Researcher: The target is BgtE-20048 from Blumeria graminis, with this sequence: MKFLSAASTAALAGLLLLVPTAHGASYFKCSEDQNFAISALDRLIHYCDVNIAKSGDPVGPDGKACKTNRWRQFTPRGSSVEYILQLIDIAPFFRIYEKSYKDYHLNPDGTWELCPYHNDT

The starting design is a 73-residue minibinder: ELEEMLRAVEREMGDDVKKPPNNIFGEFARDRIRRVGEEIEGASPEERRRRLAELRRYLAEMVREYKRIKAGQ

Structure prediction before any mutation:
């Protein structure tokens, strides 16, 4: 019991019902106009639970390495550029990194650069 | 009750959150709810209220992002 527990349940359900419907575009803006809409990542999310962390992989928001079930490297169709989708447990719950060779002389294997998150509406 | 919060999240996000290996949002939600449940054990009424409000905000943000994934099609 009590009816205070029922009131708490109704308040949570009301809060979840008040969650704004998803409108507008949320996306990650990478270099050279390569964007990834957050809705396009749905399929990759289901595959992110298999990878084992390697040296040189991007680290999470607190500086810790990605866990094996929290990221996936991918290459979009028609692109030779490598990306990582990283799942994090704090909003917005995703990060995208792009492999960059801008500093080839220092890092000939490339570096992972964070693509900024945008919510334009 | 915390179990009712989980059921509410499952209603909003559908079957994907009910199949733990394939839906990371479900894993995040269950883990955060469990941790908050442990944190409020023995806590003062005010601390309990604060932590539950924080949990509700976290879960609301998660449902919002999940719906953006599904609705952006």
């Amino acid at each position: 019991m009590k009816f205070l527990s029922a009131a708490s349940t109704a308040a949570l359900a009301g809060l979840l019902l008040l969650v704004p419907t998803a409108h507008g575009a949320s996306y990650f803006k990478c270099s050279e106009d390569q964007n990834f809409a957050i809705s396009a990542l749905d399929r990759l999310i289901h595959y992110c639970d298999v990878n084992i962390a390697k040296s040189g992989d991007p680290v999470g928001p607190d500086g810790k390495a990605c866990k094996t079930n929290r990221w996936r490297q991918f290459t979009p169709r028609g692109s030779s550029v490598e990306y990582i989708l990283q799942l994090i447990d704090i909003a917005p719950f995703f990060r995208i990194y792009e492999k960059s060779y801008k500093d080839y002389h220092l890092n000939p294997d490339g570096t992972w650069e964070l693509c900024p998150y945008h919510n334009d509406t | 009750e915390l179990e009712e919060m989980l059921r509410a999240v499952e209603r909003e996000m559908g079957d994907d959150v009910k199949k733990p290996p394939n839906n990371i949002f479900g894993e995040f939600a269950r883990d955060r709810i469990r941790r908050v449940g442990e944190e409020i054990e023995g806590a003062s009424p005010e601390e309990r209220r604060r932590r539950l409000a924080e949990l509700r905000r976290y879960l609301a943000e998660m449902v919002r992002e999940y719906k953006r994934i599904k609705a952006g099609q």

Where do they meet?

Modeller: Binder helices 2 and 3 lie against the target's stretch from L87 to F94, which is largely hydrophobic but includes the acidic D89. Helix 3 also reaches target S26, I38, D42 and I45. All structures and binding effects here are computed predictions, with no experimental measurement behind them.

Researcher: The first step is E65V, in binder helix 3. What happens?

Modeller: The modelled interface improves, and this variant becomes the current lead. Glutamate rests against target P92 and F93, while valine contacts F93 in a shifted pose. A small hydrophobic side chain probably suits that nonpolar surface better than a charged one, though the shift makes the cause less certain.

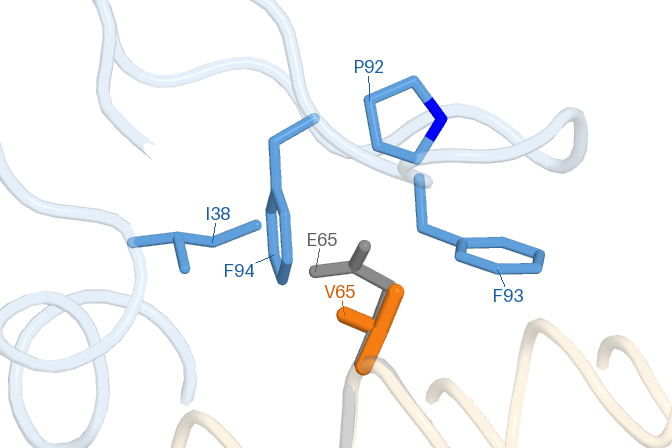
E65V near target I38, P92, F93 and F94, with the old binder laid onto the new pose, the old side chain gray, the new one orange and target residues blue. Only one of the repeated predictions is pictured each time, with dashes for its possible hydrogen bonds; only those that persist from model to model count as bonds in the text.

Researcher: What about F28D, in helix 2?

Modeller: It is expected to reduce affinity sharply, so F28 stays. The phenylalanine lies against target I88 and D89, whereas the aspartate variant cannot be placed reliably. Removing a large ring and putting a negative charge near target D89 could both contribute.

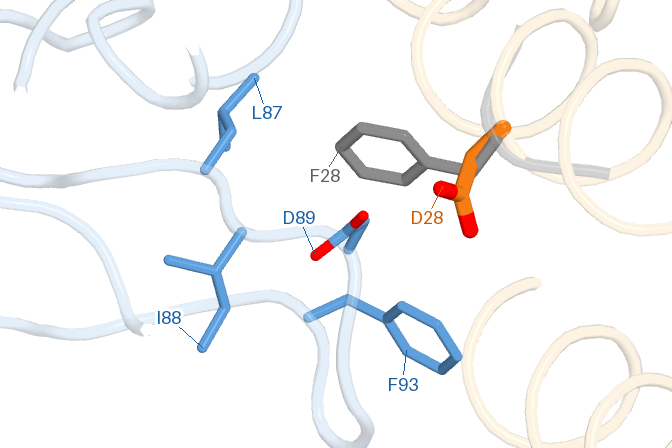
F28D laid onto the earlier design's pose, beside target L87, I88, D89 and F93.

Researcher: And F25W+G72Q, in helices 2 and 3?

Modeller: The pair is about level by the score and is not kept. Tryptophan covers target F93 and F94 just as phenylalanine does. Glutamine hydrogen-bonds to target S39, which glycine only grazes, while binder R68 loses contact with target I38. The mutations may each be neutral, or they may cancel.

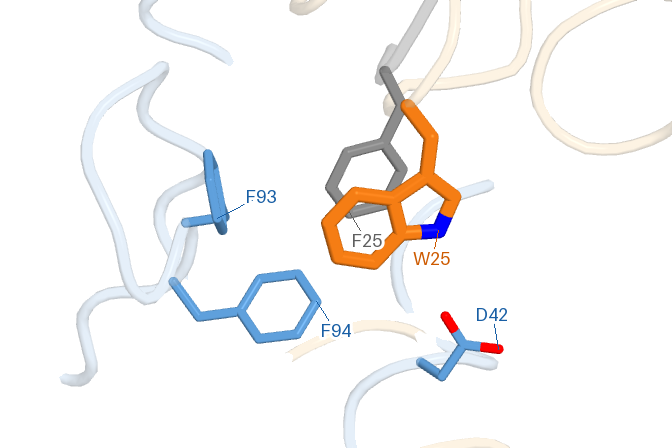
F25W with target D42, F93 and F94.

Researcher: How does F28V+R32K fare, with both in helix 2?

Modeller: The modelled interaction gets weaker, and the current lead stands. Valine touches target L87 instead of I88 and D89, and lysine lacks the hydrogen bond from binder R32 to the target's D89 backbone. Nearby contacts rearrange too: binder F25 leaves target F93, and binder E27 switches its salt bridge from target R70 to K67. A looser hold around D89 is a plausible cause, but neither mutation can be blamed alone.

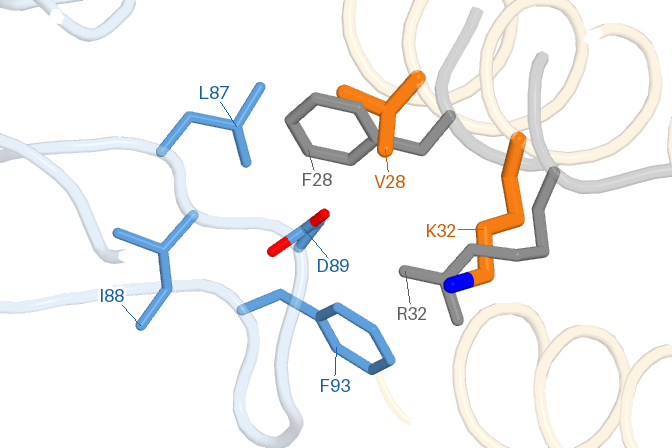
F28V+R32K with target L87, I88, D89 and F93.

Researcher: R68E reverses a charge in helix 3. What follows?

Modeller: It is expected to enhance affinity and joins E65V in the current lead. Arginine rests on target I38. Glutamate keeps that contact, adds target G24, and hydrogen-bonds to both the backbone and side chain of target S26. Binder R64 also gains hydrogen bonds to target S26 and Y117. A carboxylate can accept bonds from a backbone amide and a hydroxyl, which may explain the fit.

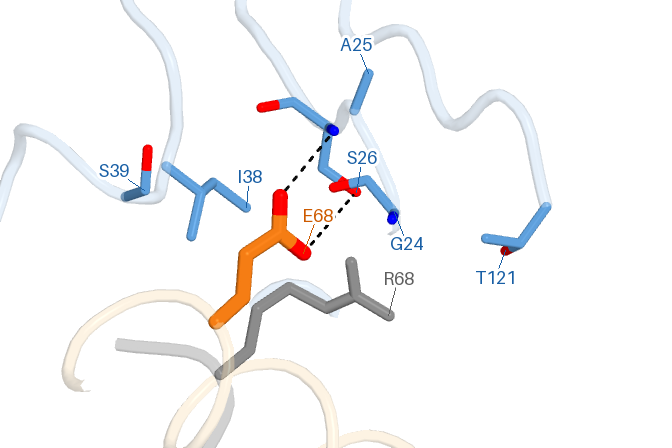
R68E with target G24, A25, S26 and I38.

Researcher: What does M62Y+E68R do in that same helix?

Modeller: It is far inferior by the score and is dropped. In the current lead, M62 contacts target F93 and E68 bonds to target S26, but the variant has no dependable pose. E68R alone would simply restore the previous lead, which does have one. That points to tyrosine at 62 as the added problem, perhaps because it is too bulky.

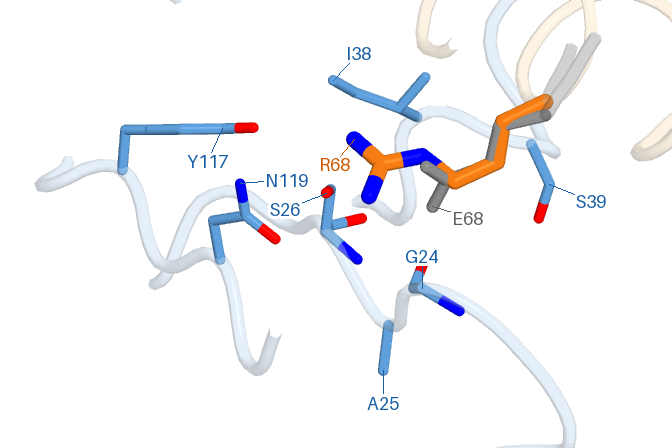
E68R laid onto the earlier design's pose, near target G24, S26, I38 and Y117.

Researcher: And Q73S, at the binder's C-terminus?

Modeller: Predicted affinity is essentially unchanged, so Q73 remains. Glutamine touches and hydrogen-bonds to target D42, while serine only touches it. A bond at a chain end may be worth little, since ends tend to be mobile and water competes for them.

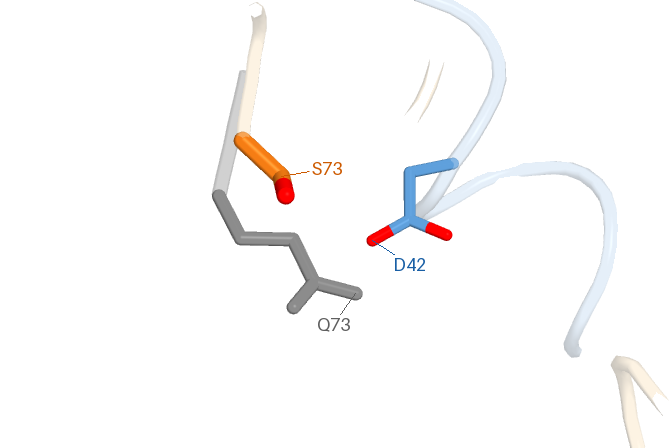
Q73S with target D42.

Researcher: What comes of N22L, at the start of helix 2?

Modeller: The modelled interaction gets stronger, and L22 enters the current lead. Asparagine has no consistent partner on the target, whereas leucine settles against target I45. Burying two aliphatic side chains together probably extends the hydrophobic interface.

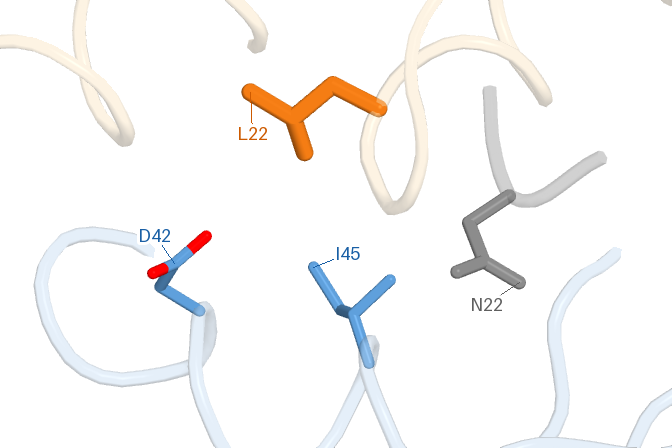
N22L near target D42 and I45, with the old binder laid onto the new pose.

Researcher: How about Y58Q, in helix 3?

Modeller: The modelled interface deteriorates badly, and Y58 is retained. Tyrosine lies against target D89 and F93 and hydrogen-bonds to the D89 backbone. Glutamine merely brushes F93, and binder V65 loses target P92. Although glutamine can form hydrogen bonds, it apparently cannot replace the ring's reach and flat surface.

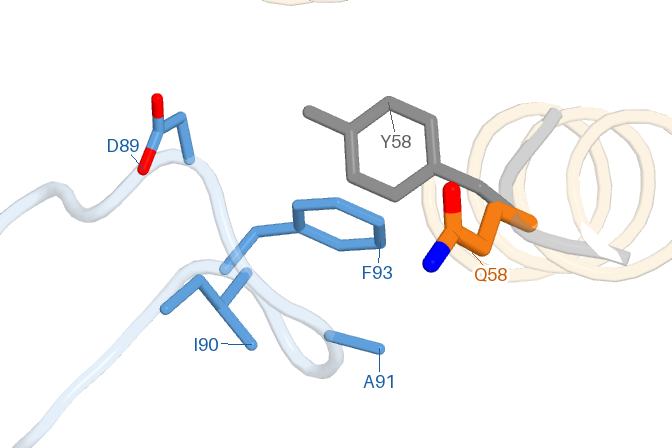
Y58Q with target D89, I90, A91 and F93.

Researcher: Back in helix 2, what is the effect of F28M?

Modeller: It is expected to hurt and is not adopted. Phenylalanine here contacts target I88, D89 and F93, while methionine contacts L87 and F93. Binder E61 gains target F93, but binder R64 loses its hydrogen bonds and V65 loses target I38. Like valine earlier, methionine misses I88 and D89, suggesting that the ring's shape matters as well as its hydrophobicity.

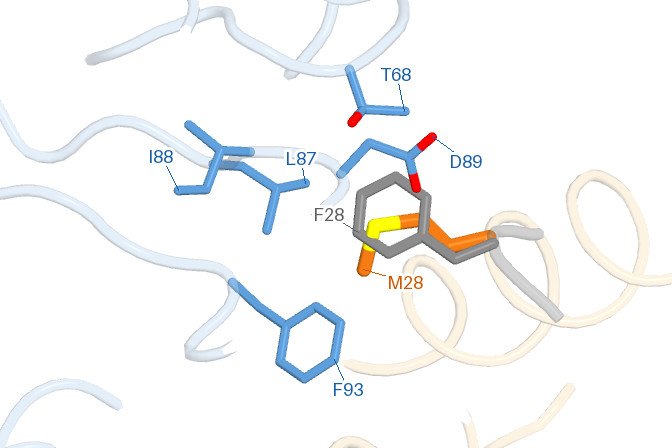
F28M with target L87, I88, D89 and F93.

Researcher: And E12D, over in helix 1?

Modeller: It is expected neither to help nor to hurt, so the current lead is unchanged. Neither acid keeps a lasting contact with the target, which probably explains why shortening it matters little. Binder I24 picks up target K67, with no evident benefit.

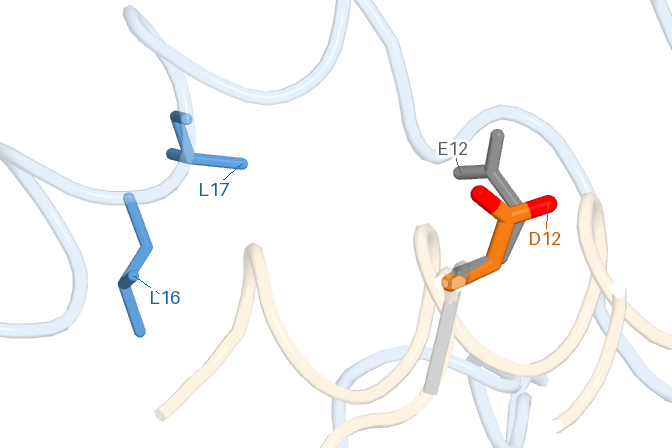
E12D with target L16 and L17.

Researcher: Where does R64H, in helix 3, come out?

Modeller: It is inferior by the score, and R64 stays. Arginine hydrogen-bonds to target S26 and Y117, whereas histidine only skims target V19. Binder E68 also loses a bond to the backbone of target A25. Histidine is probably too short to sustain this polar network.

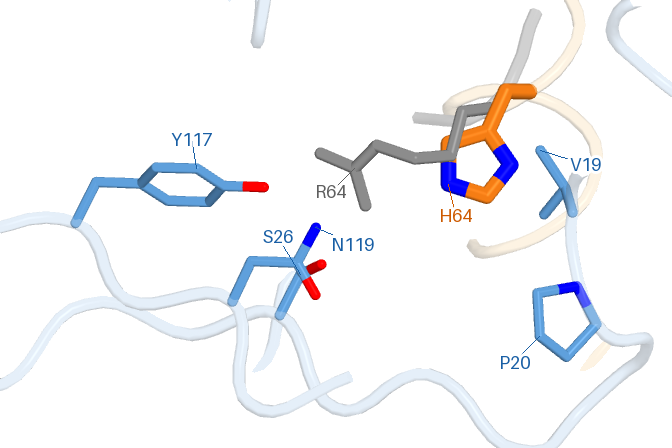
R64H with target V19, S26 and Y117.

Researcher: What about P21F, in the loop before helix 2?

Modeller: This mutation is expected to reduce affinity and is set aside. Proline sits against target I45 and H46. Phenylalanine keeps I45 but trades H46 for F94, and binder E68 again loses its bond to target A25. Proline's rigidity may help shape the loop, though the contacts alone do not settle the cause.

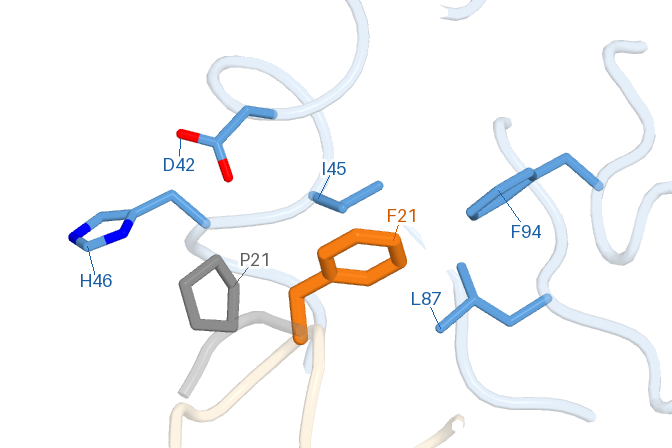
P21F with target I45, H46 and F94.

Researcher: How does M62V, in helix 3, compare?

Modeller: The modelled interaction is about as strong as before, and M62 is kept. Both side chains touch target F93. Binder E61 gains F93 too, while binder R35 loses its salt bridge to target D89 and V65 loses target I38. Set beside the tyrosine result, this suggests that position 62 accepts a smaller hydrophobic residue more readily than a large aromatic one.

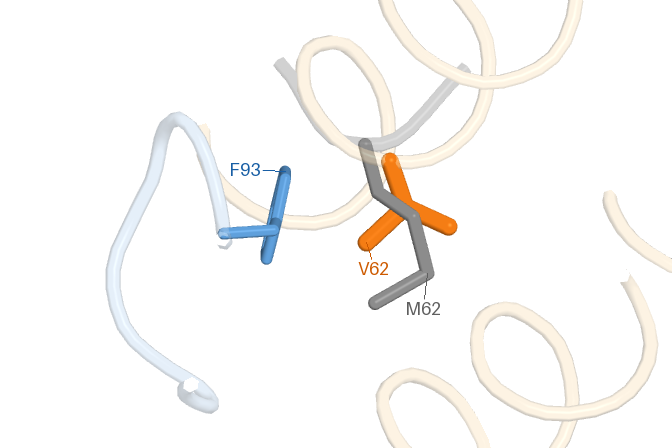
M62V with target F93.

Researcher: Y58R+Q73R puts arginines in helix 3 and at the C-terminus. What is the result?

Modeller: The pair is expected to hurt a great deal, and neither is carried forward. R58 keeps the hydrogen bond to the target's D89 backbone but loses tyrosine's packing against D89 and F93. R73 forms a salt bridge with target D42 in place of glutamine's hydrogen bond. Binder R32 swaps its backbone bond with D89 for a salt bridge, and binder R64 loses target S26 and Y117. Losing the ring at 58 would fit the Y58Q result, though this step does not isolate it.

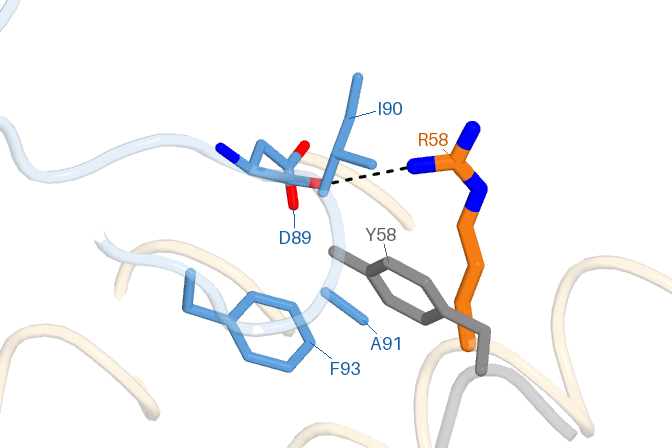
Y58R with target D89, I90, A91 and F93.

Researcher: And I24F+Y58H, in helices 2 and 3?

Modeller: This variant is superior by the score and becomes the current lead. Isoleucine scarcely reaches target K67 and L87, whereas phenylalanine nestles against target I45, L87 and F94. Histidine preserves the packing against target D89 and F93, and hydrogen-bonds to the D89 side chain instead of its backbone.

Elsewhere, binder F28 moves from target F93 to L87, R32 gains a salt bridge with target D89, and E61 gains target F93. Binder F25 loses target F94, and R64 loses target S26. Plausibly F24 fills a hydrophobic patch while H58 takes over tyrosine's role, but the credit belongs to the pair.

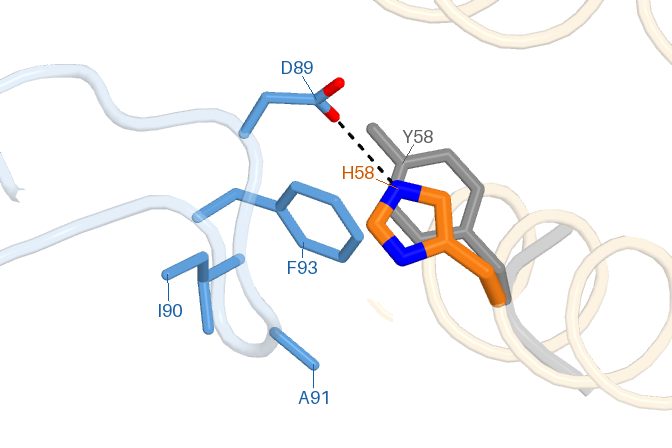
Y58H with target D89, I90, A91 and F93.

Researcher: Which design is best overall?

Modeller: The one carrying N22L+I24F+Y58H+E65V+R68E. It is far superior to the start by the score, and its interface is predicted with confidence. Its sequence is: ELEEMLRAVEREMGDDVKKPPLNFFGEFARDRIRRVGEEIEGASPEERRRRLAELRRHLAEMVRVYKEIKAGQ

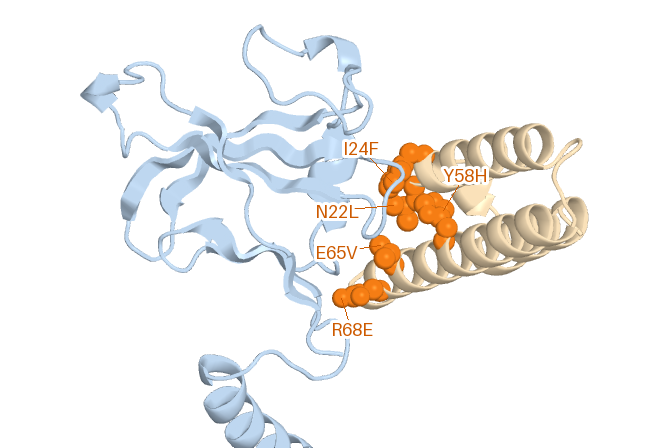
The whole final complex, with the target pale blue, the binder pale orange and side chains that differ from the start shown as orange spheres.

Researcher: So what does this target want from a binder?

Modeller: The predictions favor hydrophobic cover over target I45, L87, I88, F93 and F94. On the binder, that means phenylalanine at 28, an aromatic residue at 25, leucine at 22, valine at 65, and methionine or valine at 62. Position 58 does best with a ring that can also hydrogen-bond to target D89: tyrosine, or histidine when paired with phenylalanine at 24.

Around that core, they favor well-placed polar groups: binder E68 at target S26, binder R64 reaching target Y117, and possibly binder R32 at target D89, although R32 is never changed alone. The mutations at binder positions 12 and 73 make little predicted difference.

They argue against aspartate or methionine at 28, glutamine at 58, tyrosine at 62, histidine at 64, and phenylalanine in place of proline at 21. Valine at 28 and arginine at 58 are also suspect, though each appears only in a pair. Above all, the predictions favor keeping rings at binder positions 28 and 58, packed around target D89.